Student: The target is a DUF6078 family protein from Prevotella, possibly just one domain of it.

Target sequence: IMPIKNKLTVPHNYPVCLHHDCPLAASCLHHIAFDNLIKQEEFLRLISPNKCTKDDGCPYYRCSNTVKYARGFTGFQKQMFPQQYEQFMTTLVLQFGRNQYFARRRGEIILPPEDQQIIRTLLQQIGADPSMDFDNYEELICWDV

Starting minibinder: MDLSKMTPEEIIEYLKSLMEKAKENPNFDDVMFLFRRLSFTYEIDRKGKGLFSEEQRKELDKLLEQVLELFDKFEEEEQ

Backbone model:
């Protein structure tokens, strides 16, 4: 069972769009950010209003769909033979560095889908179970500009 | 040390000496070196159709638990 968290933490100074009449407004990160940041921010970084096309072709549209992130893999070692785990740890320490490996292992650094796939591919390559679950999963918004 | 040219008894004695040094002055590189030698030892046993006795495998398992505990300590220190 995977814990899913929906967090709306709008980055400071994320560009906002004030067009509430845009048919995509409810799903556009820039308008969602406007509704959120106007409540507490003294200054807003505004997308120039005349640049929004208010249609499917708007160059500033950013979908609010969540992305599934993972945190932690403290349970993987128990599900591998010693040689598999040694190879797993060696490869990831070389890729991320020692401190960054441990931070990812304990869940301090979140794992985007790309890193999850790297780890699952490695598990398959060393003969371990590539379907092992990470410690936790989070559904988060990717705040691209 | 070429572990493939050693007896099981010699390998275990060598790994225990590495563990003693690792416990005396713990550092990541030394524990990682020990872990690689230990992992290779398990591979020797697997490919050699059980060259190690049941008692000797229990000793290897004990060393593995100690290695994993040392890695846990390194992880805790980085929090």
């Amino acid at each position: 069972i995977m814990p899913i968290k929906n967090k709306l933490t709008v980055p400071h100074n994320y560009p906002v769009c004030l067009h509430h009449d845009c048919p995509l407004a409810a799903s556009c990160l820039h308008h969602i950010a406007f509704d959120n940041l106007i409540k507490q921010e003294e200054f807003l970084r505004l997308i120039s209003p005349n640049k929004c096309t208010k249609d499917d072709g708007c160059p500033y549209y950013r979908c609010s769909n969540t992305v599934k992130y993972a945190r932690g893999f403290t349970g993987f070692q128990k599900q591998m033979f010693p040689q598999q785990y040694e190879q797993f740890m060696t490869t990831l320490v070389l890729q991320f560095g020692r401190n960054q490996y441990f931070a990812r292992r304990r869940g301090e650094i979140i794992l985007p889908p790309e890193d999850q796939q790297i780890i699952r591919t490695l598990l398959q390559q060393i003969g371990a179970d590539p379907s092992m679950d990470f410690d936790n999963y989070e559904e988060l918004i990717c705040w691209d500009v | 040390m070429d572990l493939s040219k050693m007896t099981p008894e010699e390998i275990i004695e060598y790994l225990k000496s590495l563990m003693e040094k690792a416990k005396e002055n713990p550092n990541f590189d030394d524990v990682m070196f020990l872990f690689r030698r230990l992992s290779f030892t398990y591979e020797i046993d697997r490919k050699g159709k059980g060259l190690f006795s049941e008692e000797q495998r229990k000793e290897l398992d004990k060393l593995l638990e100690q290695v994993l505990e040392l890695f846990d300590k390194f992880e805790e220190e980085e929090q």

Tutor: All the structures and outcomes we discuss come from a prediction model rather than measurement, so real binding may differ.

Student: What does F28I do to the binder in the first round?

Tutor: Computed binding goes down sharply. The binder's Phe28, on its second helix, lies against the target's Met89, Val93, Arg98 and Phe102. With isoleucine there, the model cannot place the binder reliably. A broad ring can span hydrophobic side chains and the nonpolar stem of an arginine, whereas a shorter, branched residue probably leaves that patch poorly covered. We keep the starting design.

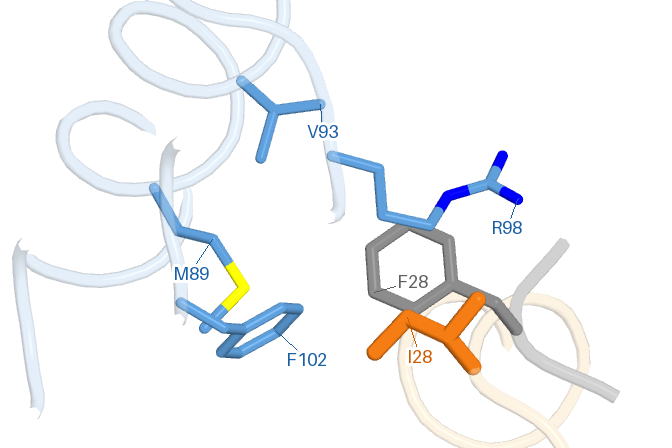
F28I beside the target's Met89, Val93, Arg98 and Phe102, with the old side chain gray, the new one orange and target residues blue. The close-ups each come from a single predicted structure, whose polar contacts are dashed; some don't hold up in repeat predictions, and the text doesn't count them.

Student: What about F35D, along the same helix?

Tutor: It is predicted to destabilize the complex. The binder's Phe35 rests against the target's Tyr85 and Glu86. Asp35 still touches Tyr85, hydrogen-bonds to it and to the target's Gln77, and forms a salt bridge with the target's Arg105, but the binder now sits in a different pose. Those polar contacts apparently fail to make up for the ring and the original fit, so Phe35 stays.

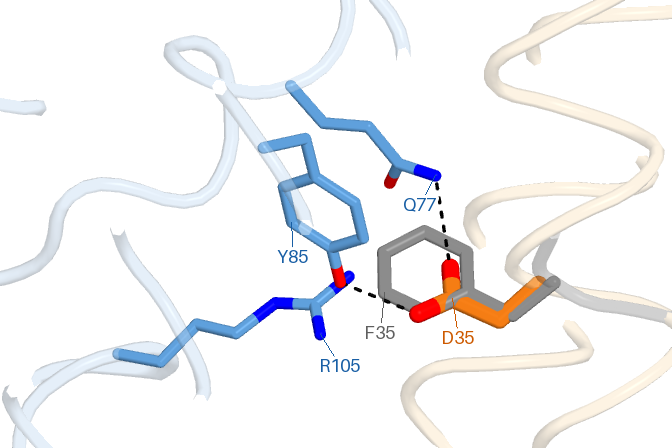
F35D with the target's Gln77, Tyr85 and Arg105, the old binder laid onto the new pose.

Student: How does the combination D30S/L68Y/E75D fare?

Tutor: This variant is expected to be a stronger binder, and it becomes the current lead. On the binder's third helix, Leu68 touches the target's Tyr85, while the larger Tyr68 reaches Gln77 as well. The binder's Asp75 remains against the target's Phe102, as Glu75 does, but its salt bridge moves from the target's Arg105 to Arg106. Binder position 30, on the second helix, has no lasting contact either way, and the binder's Ser39 gains one with the target's Pro82. Wider coverage and a well-placed charge are both plausible reasons, but the mutations arrive together, so none can take the credit alone.

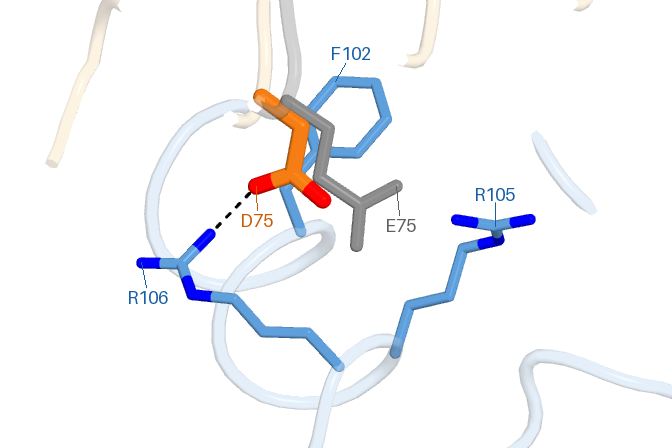
E75D with the target's Phe102, Arg105 and Arg106.

Student: What happens with Q79R, at the binder's very end?

Tutor: Predicted binding is stronger, and the mutation joins the current lead. The binder's Gln79 lies against the target's Arg106, which Arg79 only grazes. Elsewhere, the binder's Ser39 gains contact with the target's Gln83, and its Glu78 with the target's Asn99. The local contacts don't explain the gain, since bringing one positive charge toward another is not normally helpful.

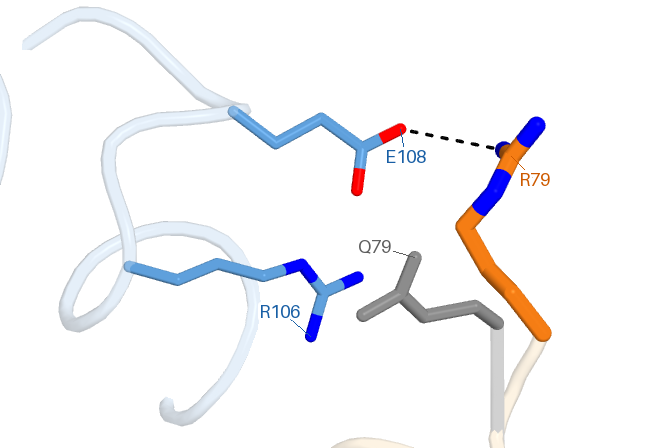
Q79R near the target's Arg106 and Glu108.

Student: And F71R, on the third helix?

Tutor: That is predicted to be severely damaging. The binder's Phe71 makes a hydrophobic contact with the target's Met89, and with Arg71 no dependable arrangement of the complex emerges. A likely reason is the cost of taking a charged group out of water and setting it against a nonpolar surface. The current lead keeps its phenylalanine.

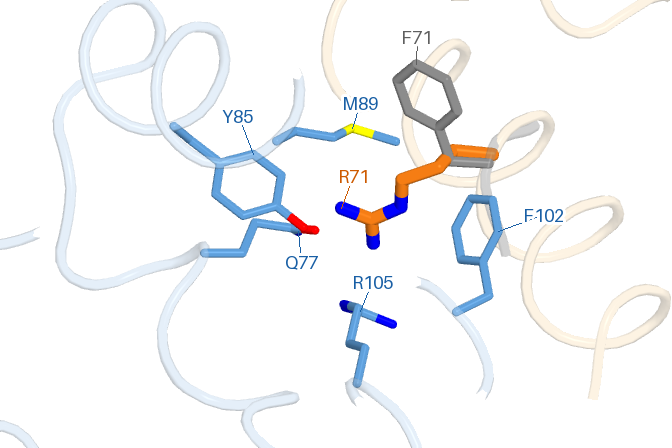
F71R among the target's Gln77, Tyr85, Met89, Phe102 and Arg105, the variant laid onto the earlier design's pose.

Student: What comes of R46L?

Tutor: Computed binding is about the same. The binder's Arg46, on the second helix, has no consistent partner in the current lead, and Leu46 just brushes the target's Gln83. The binder's Ser39 trades its packing against the target's Pro82 for a hydrogen bond to that residue's backbone, while the binder's Met32 and Glu43 lose touch with the target's Glu86 and Gln83, respectively. This looks like reshuffling around an edge position, and the mutation is not kept.

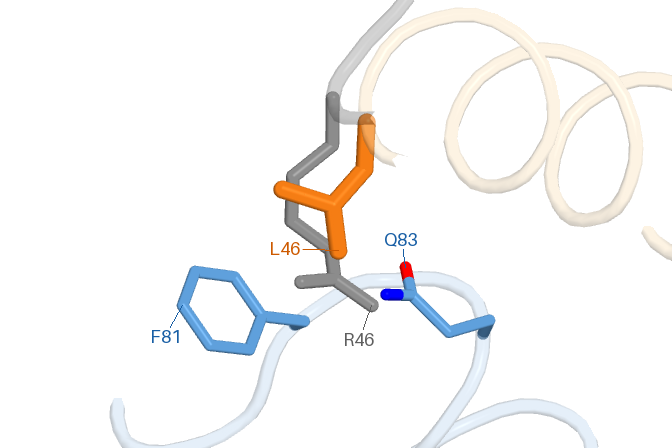
R46L near the target's Phe81 and Gln83.

Student: How about M32Y?

Tutor: Predicted binding is much weaker. In the current lead, the binder's Met32, on the second helix, lies against the target's Glu86. Tyr32 instead hydrogen-bonds to the target's Thr90, and the binder's Asp75 gains a hydrogen bond involving the backbone with the target's Arg106. Those contacts don't account for such a drop. Perhaps a rigid ring fits badly where a slender methionine can bend. Met32 stays.

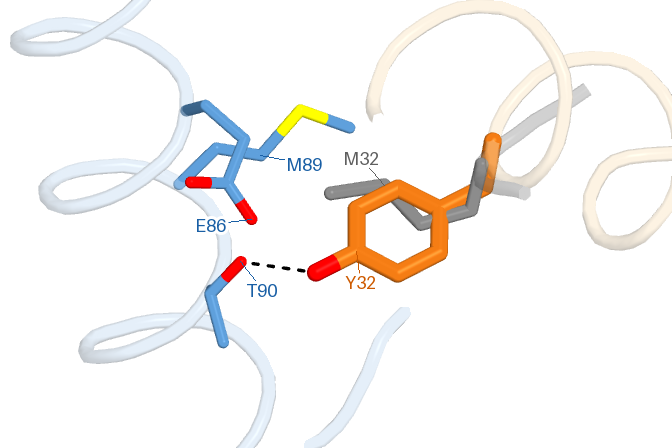
M32Y with the target's Glu86, Met89 and Thr90.

Student: Back at binder position 71, what does F71I do?

Tutor: It is predicted to be tolerated, with no clear gain. Ile71 keeps the contact with the target's Met89 and also reaches Phe102. The binder's Phe28 gains contact with the target's Val93, and its Ser39 bonds to the backbone of the target's Pro82. Against that, the binder's Met32 leaves the target's Glu86, and its Asp72 loses a salt bridge to the target's Arg105. Taken with the arginine result, this suggests that the site needs a hydrophobic residue, though not necessarily an aromatic one. The current lead is unchanged.

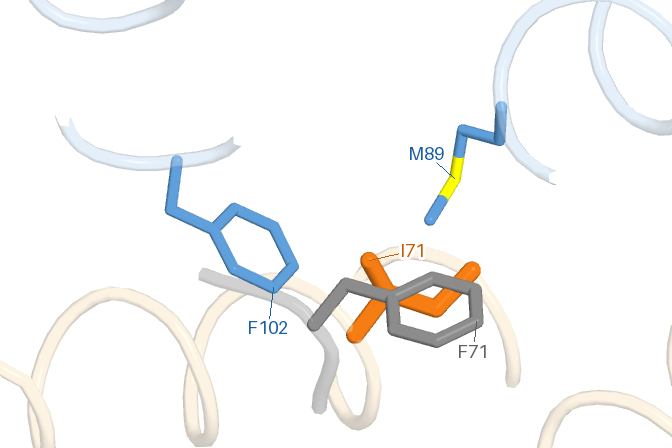
F71I beside the target's Met89 and Phe102.

Student: What is the effect of S39Y?

Tutor: The variant is expected to be a far weaker binder. The binder's small Ser39, on the second helix, nestles against the target's Pro82, Gln83 and Glu86. Tyr39 meets the target's Phe81 and Pro82, and the binder shifts. Its Tyr68 and Phe71 gain contact with the target's Lys78 and Tyr85, respectively, but its Phe28 comes away from the target's Arg98 and Phe102, and its Phe35 from Tyr85. The tyrosine seems too bulky for this close approach, dislodging rings that matter more. We retain Ser39.

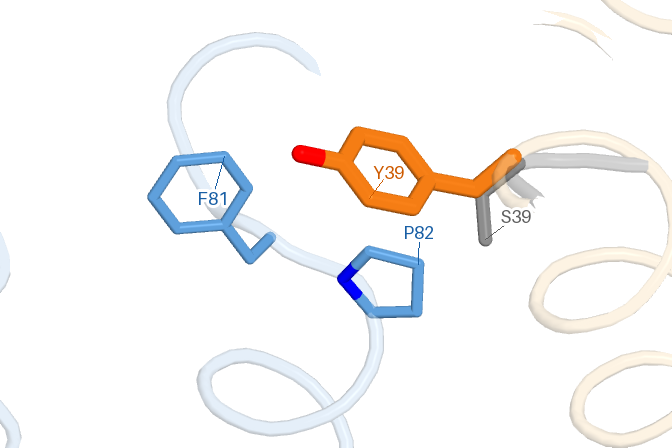
S39Y with the target's Phe81 and Pro82, the old binder laid onto the new pose.

Student: And Y42M, one helical turn along?

Tutor: Computed binding goes up, so Met42 enters the current lead. Both the binder's old tyrosine and its new methionine lie against the target's Pro82. The binder's Phe28 gains contact with the target's Val93, while the binder's Met32 loses the target's Glu86 and its Asp72 loses the salt bridge to Arg105. A flexible, nonpolar chain may mold around the proline more comfortably. That is only an inference, because the same changes elsewhere accompany F71I without any gain.

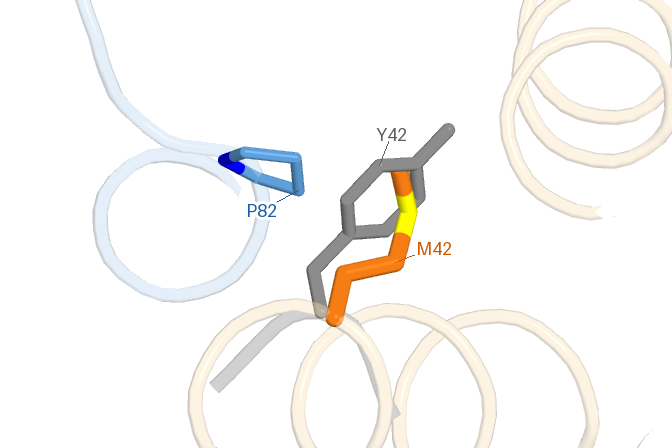
Y42M against the target's Pro82.

Student: What does the round with R36M show?

Tutor: Predicted binding hardly changes. The binder's Arg36, on the second helix, both lies along the target's Glu86 and forms a salt bridge with it. Met36 preserves the packing without the charge. The bridge therefore seems to add little net benefit, as is common when water competes for both partners. With nothing gained, Arg36 remains.

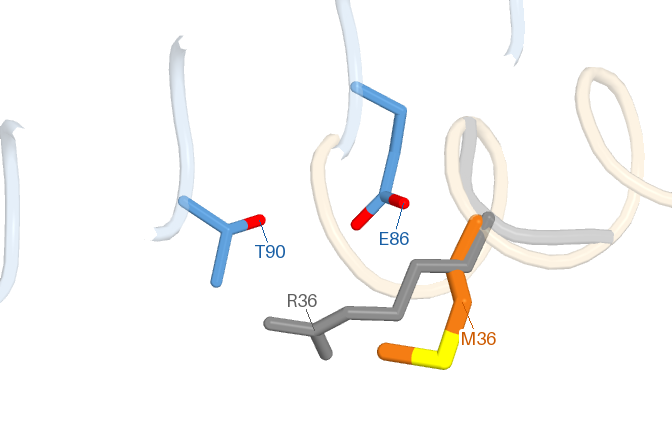
R36M near the target's Glu86 and Thr90.

Student: What if R79Q restores the binder's original last residue?

Tutor: Computed binding stays roughly level. In the current lead, the binder's Arg79 lies against the target's Arg106, with their positive charges close together. Gln79 keeps the contact and removes that repulsion. Arg79 is carried forward, but its earlier advantage does not reappear in this background, so it would be unwise to infer that the target needs arginine here.

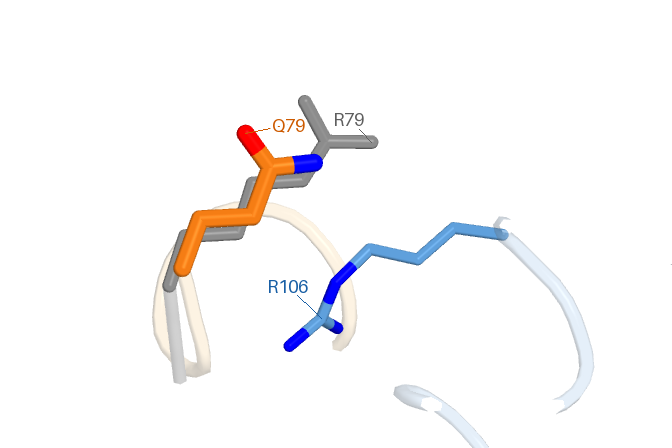
R79Q beside the target's Arg106.

Student: How does V31I/K47E/K62A turn out?

Tutor: The set is predicted to be tolerated, leaving things much as they are. Binder positions 31 and 47, on the second helix, and 62, on the third, make no sustained target contact before or after. The binder's Phe74 gains contact with the target's Arg98, while the binder's Glu78 loses its salt bridge to that residue. Lying outside the interface probably explains why even a charge reversal makes so little difference in this combination. None of these mutations is kept.

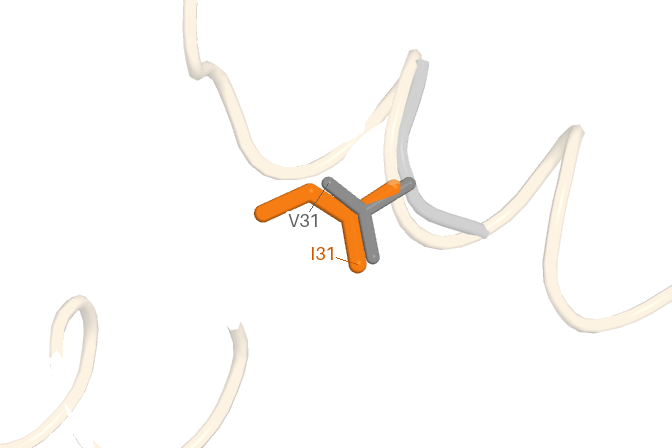
V31I, with no target residue near enough to be drawn.

Student: What about D72E, on the third helix?

Tutor: It is expected to bind about as well as the current lead. The binder's Asp72 only skims the target's Arg105, whereas the longer Glu72 reaches it to form a salt bridge. Ordering two flexible side chains and stripping away their water may offset the attraction. Asp72 stays.

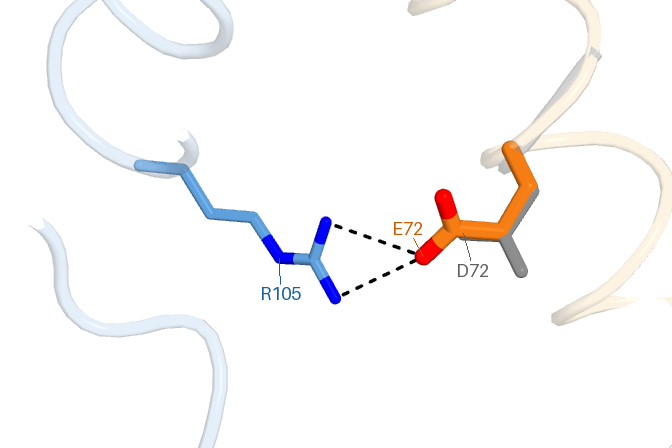
D72E with the target's Arg105.

Student: And F40K, on the second helix?

Tutor: Predicted binding is essentially unchanged. The binder's Phe40 has only a glancing contact with the target's Gln83, and so does Lys40. Unlike the rings at binder positions 28 and 35, this one covers little of the target, which probably explains why a charged residue can replace it. The current lead stands.

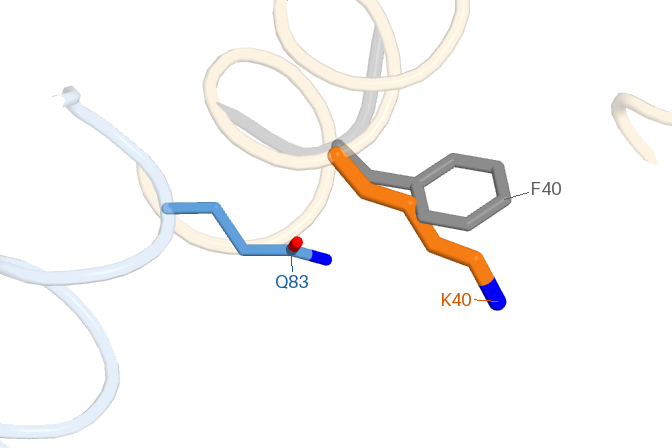
F40K near the target's Gln83.

Student: What does F71M do?

Tutor: It is predicted to be tolerated, without an improvement. The binder's Met71 lies against the target's Met89 just as Phe71 does. Phenylalanine, isoleucine and methionine all serve here while arginine does not, which points to nonpolar character mattering more than exact shape. Phe71 is retained.

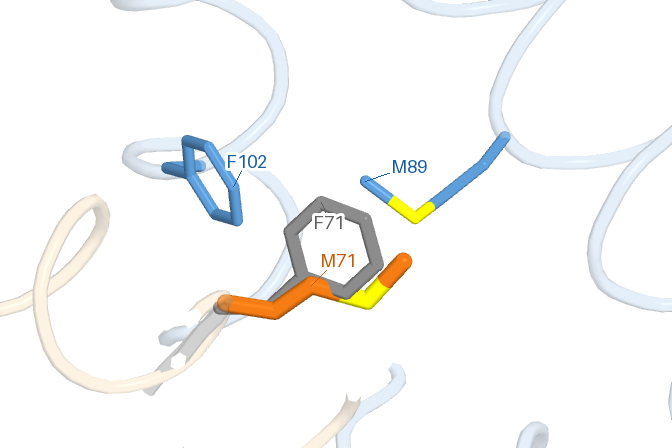
F71M beside the target's Met89 and Phe102.

Student: Which design comes out best overall?

Tutor: The one carrying D30S/Y42M/L68Y/E75D/Q79R. It is expected to be a much stronger binder than the starting design, and its interface is predicted with confidence.

Final sequence: MDLSKMTPEEIIEYLKSLMEKAKENPNFDSVMFLFRRLSFTMEIDRKGKGLFSEEQRKELDKLLEQVYELFDKFDEEER

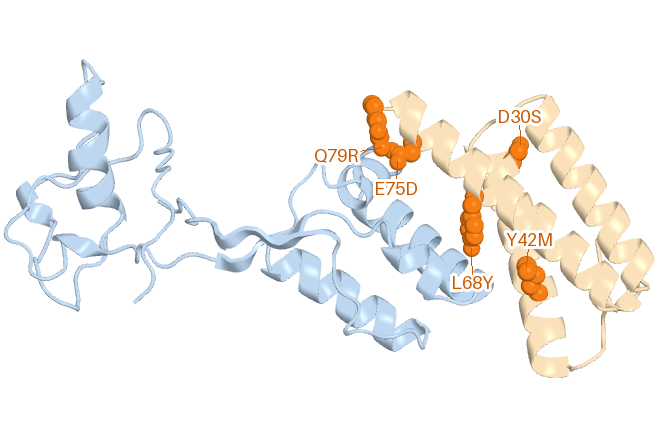
The whole final complex, with the target pale blue, the binder pale orange and the side chains that differ from the start as orange spheres.

Student: So what does this target want from a binder?

Tutor: The predictions favor nonpolar coverage of its helical surface by the binder's second and third helices. They favor phenylalanine at binder position 28, over the target's Met89, Val93, Arg98 and Phe102, and at 35, against the target's Tyr85 and Glu86. Binder position 71 needs a hydrophobic partner for the target's Met89, with some freedom of shape. At 32 and 42, flexible methionine does better than tyrosine, and at 39 a small residue suits the tight approach to the target's Pro82.

The binder's Tyr68, against the target's Gln77 and Tyr85, and its Asp75, paired with the target's Arg106, are worth keeping, though their support comes only as part of a combination. Binder positions 40, 46 and 79 appear forgiving, and removing the salt bridge at 36 or adding one at 72 changes little.

The predictions argue against trading the ring at binder position 28 for a smaller branched residue, putting charge at 35 or 71, or forcing a bulky ring into 32 or 39. In these designs, new polar contacts do not compensate for disturbing the hydrophobic fit.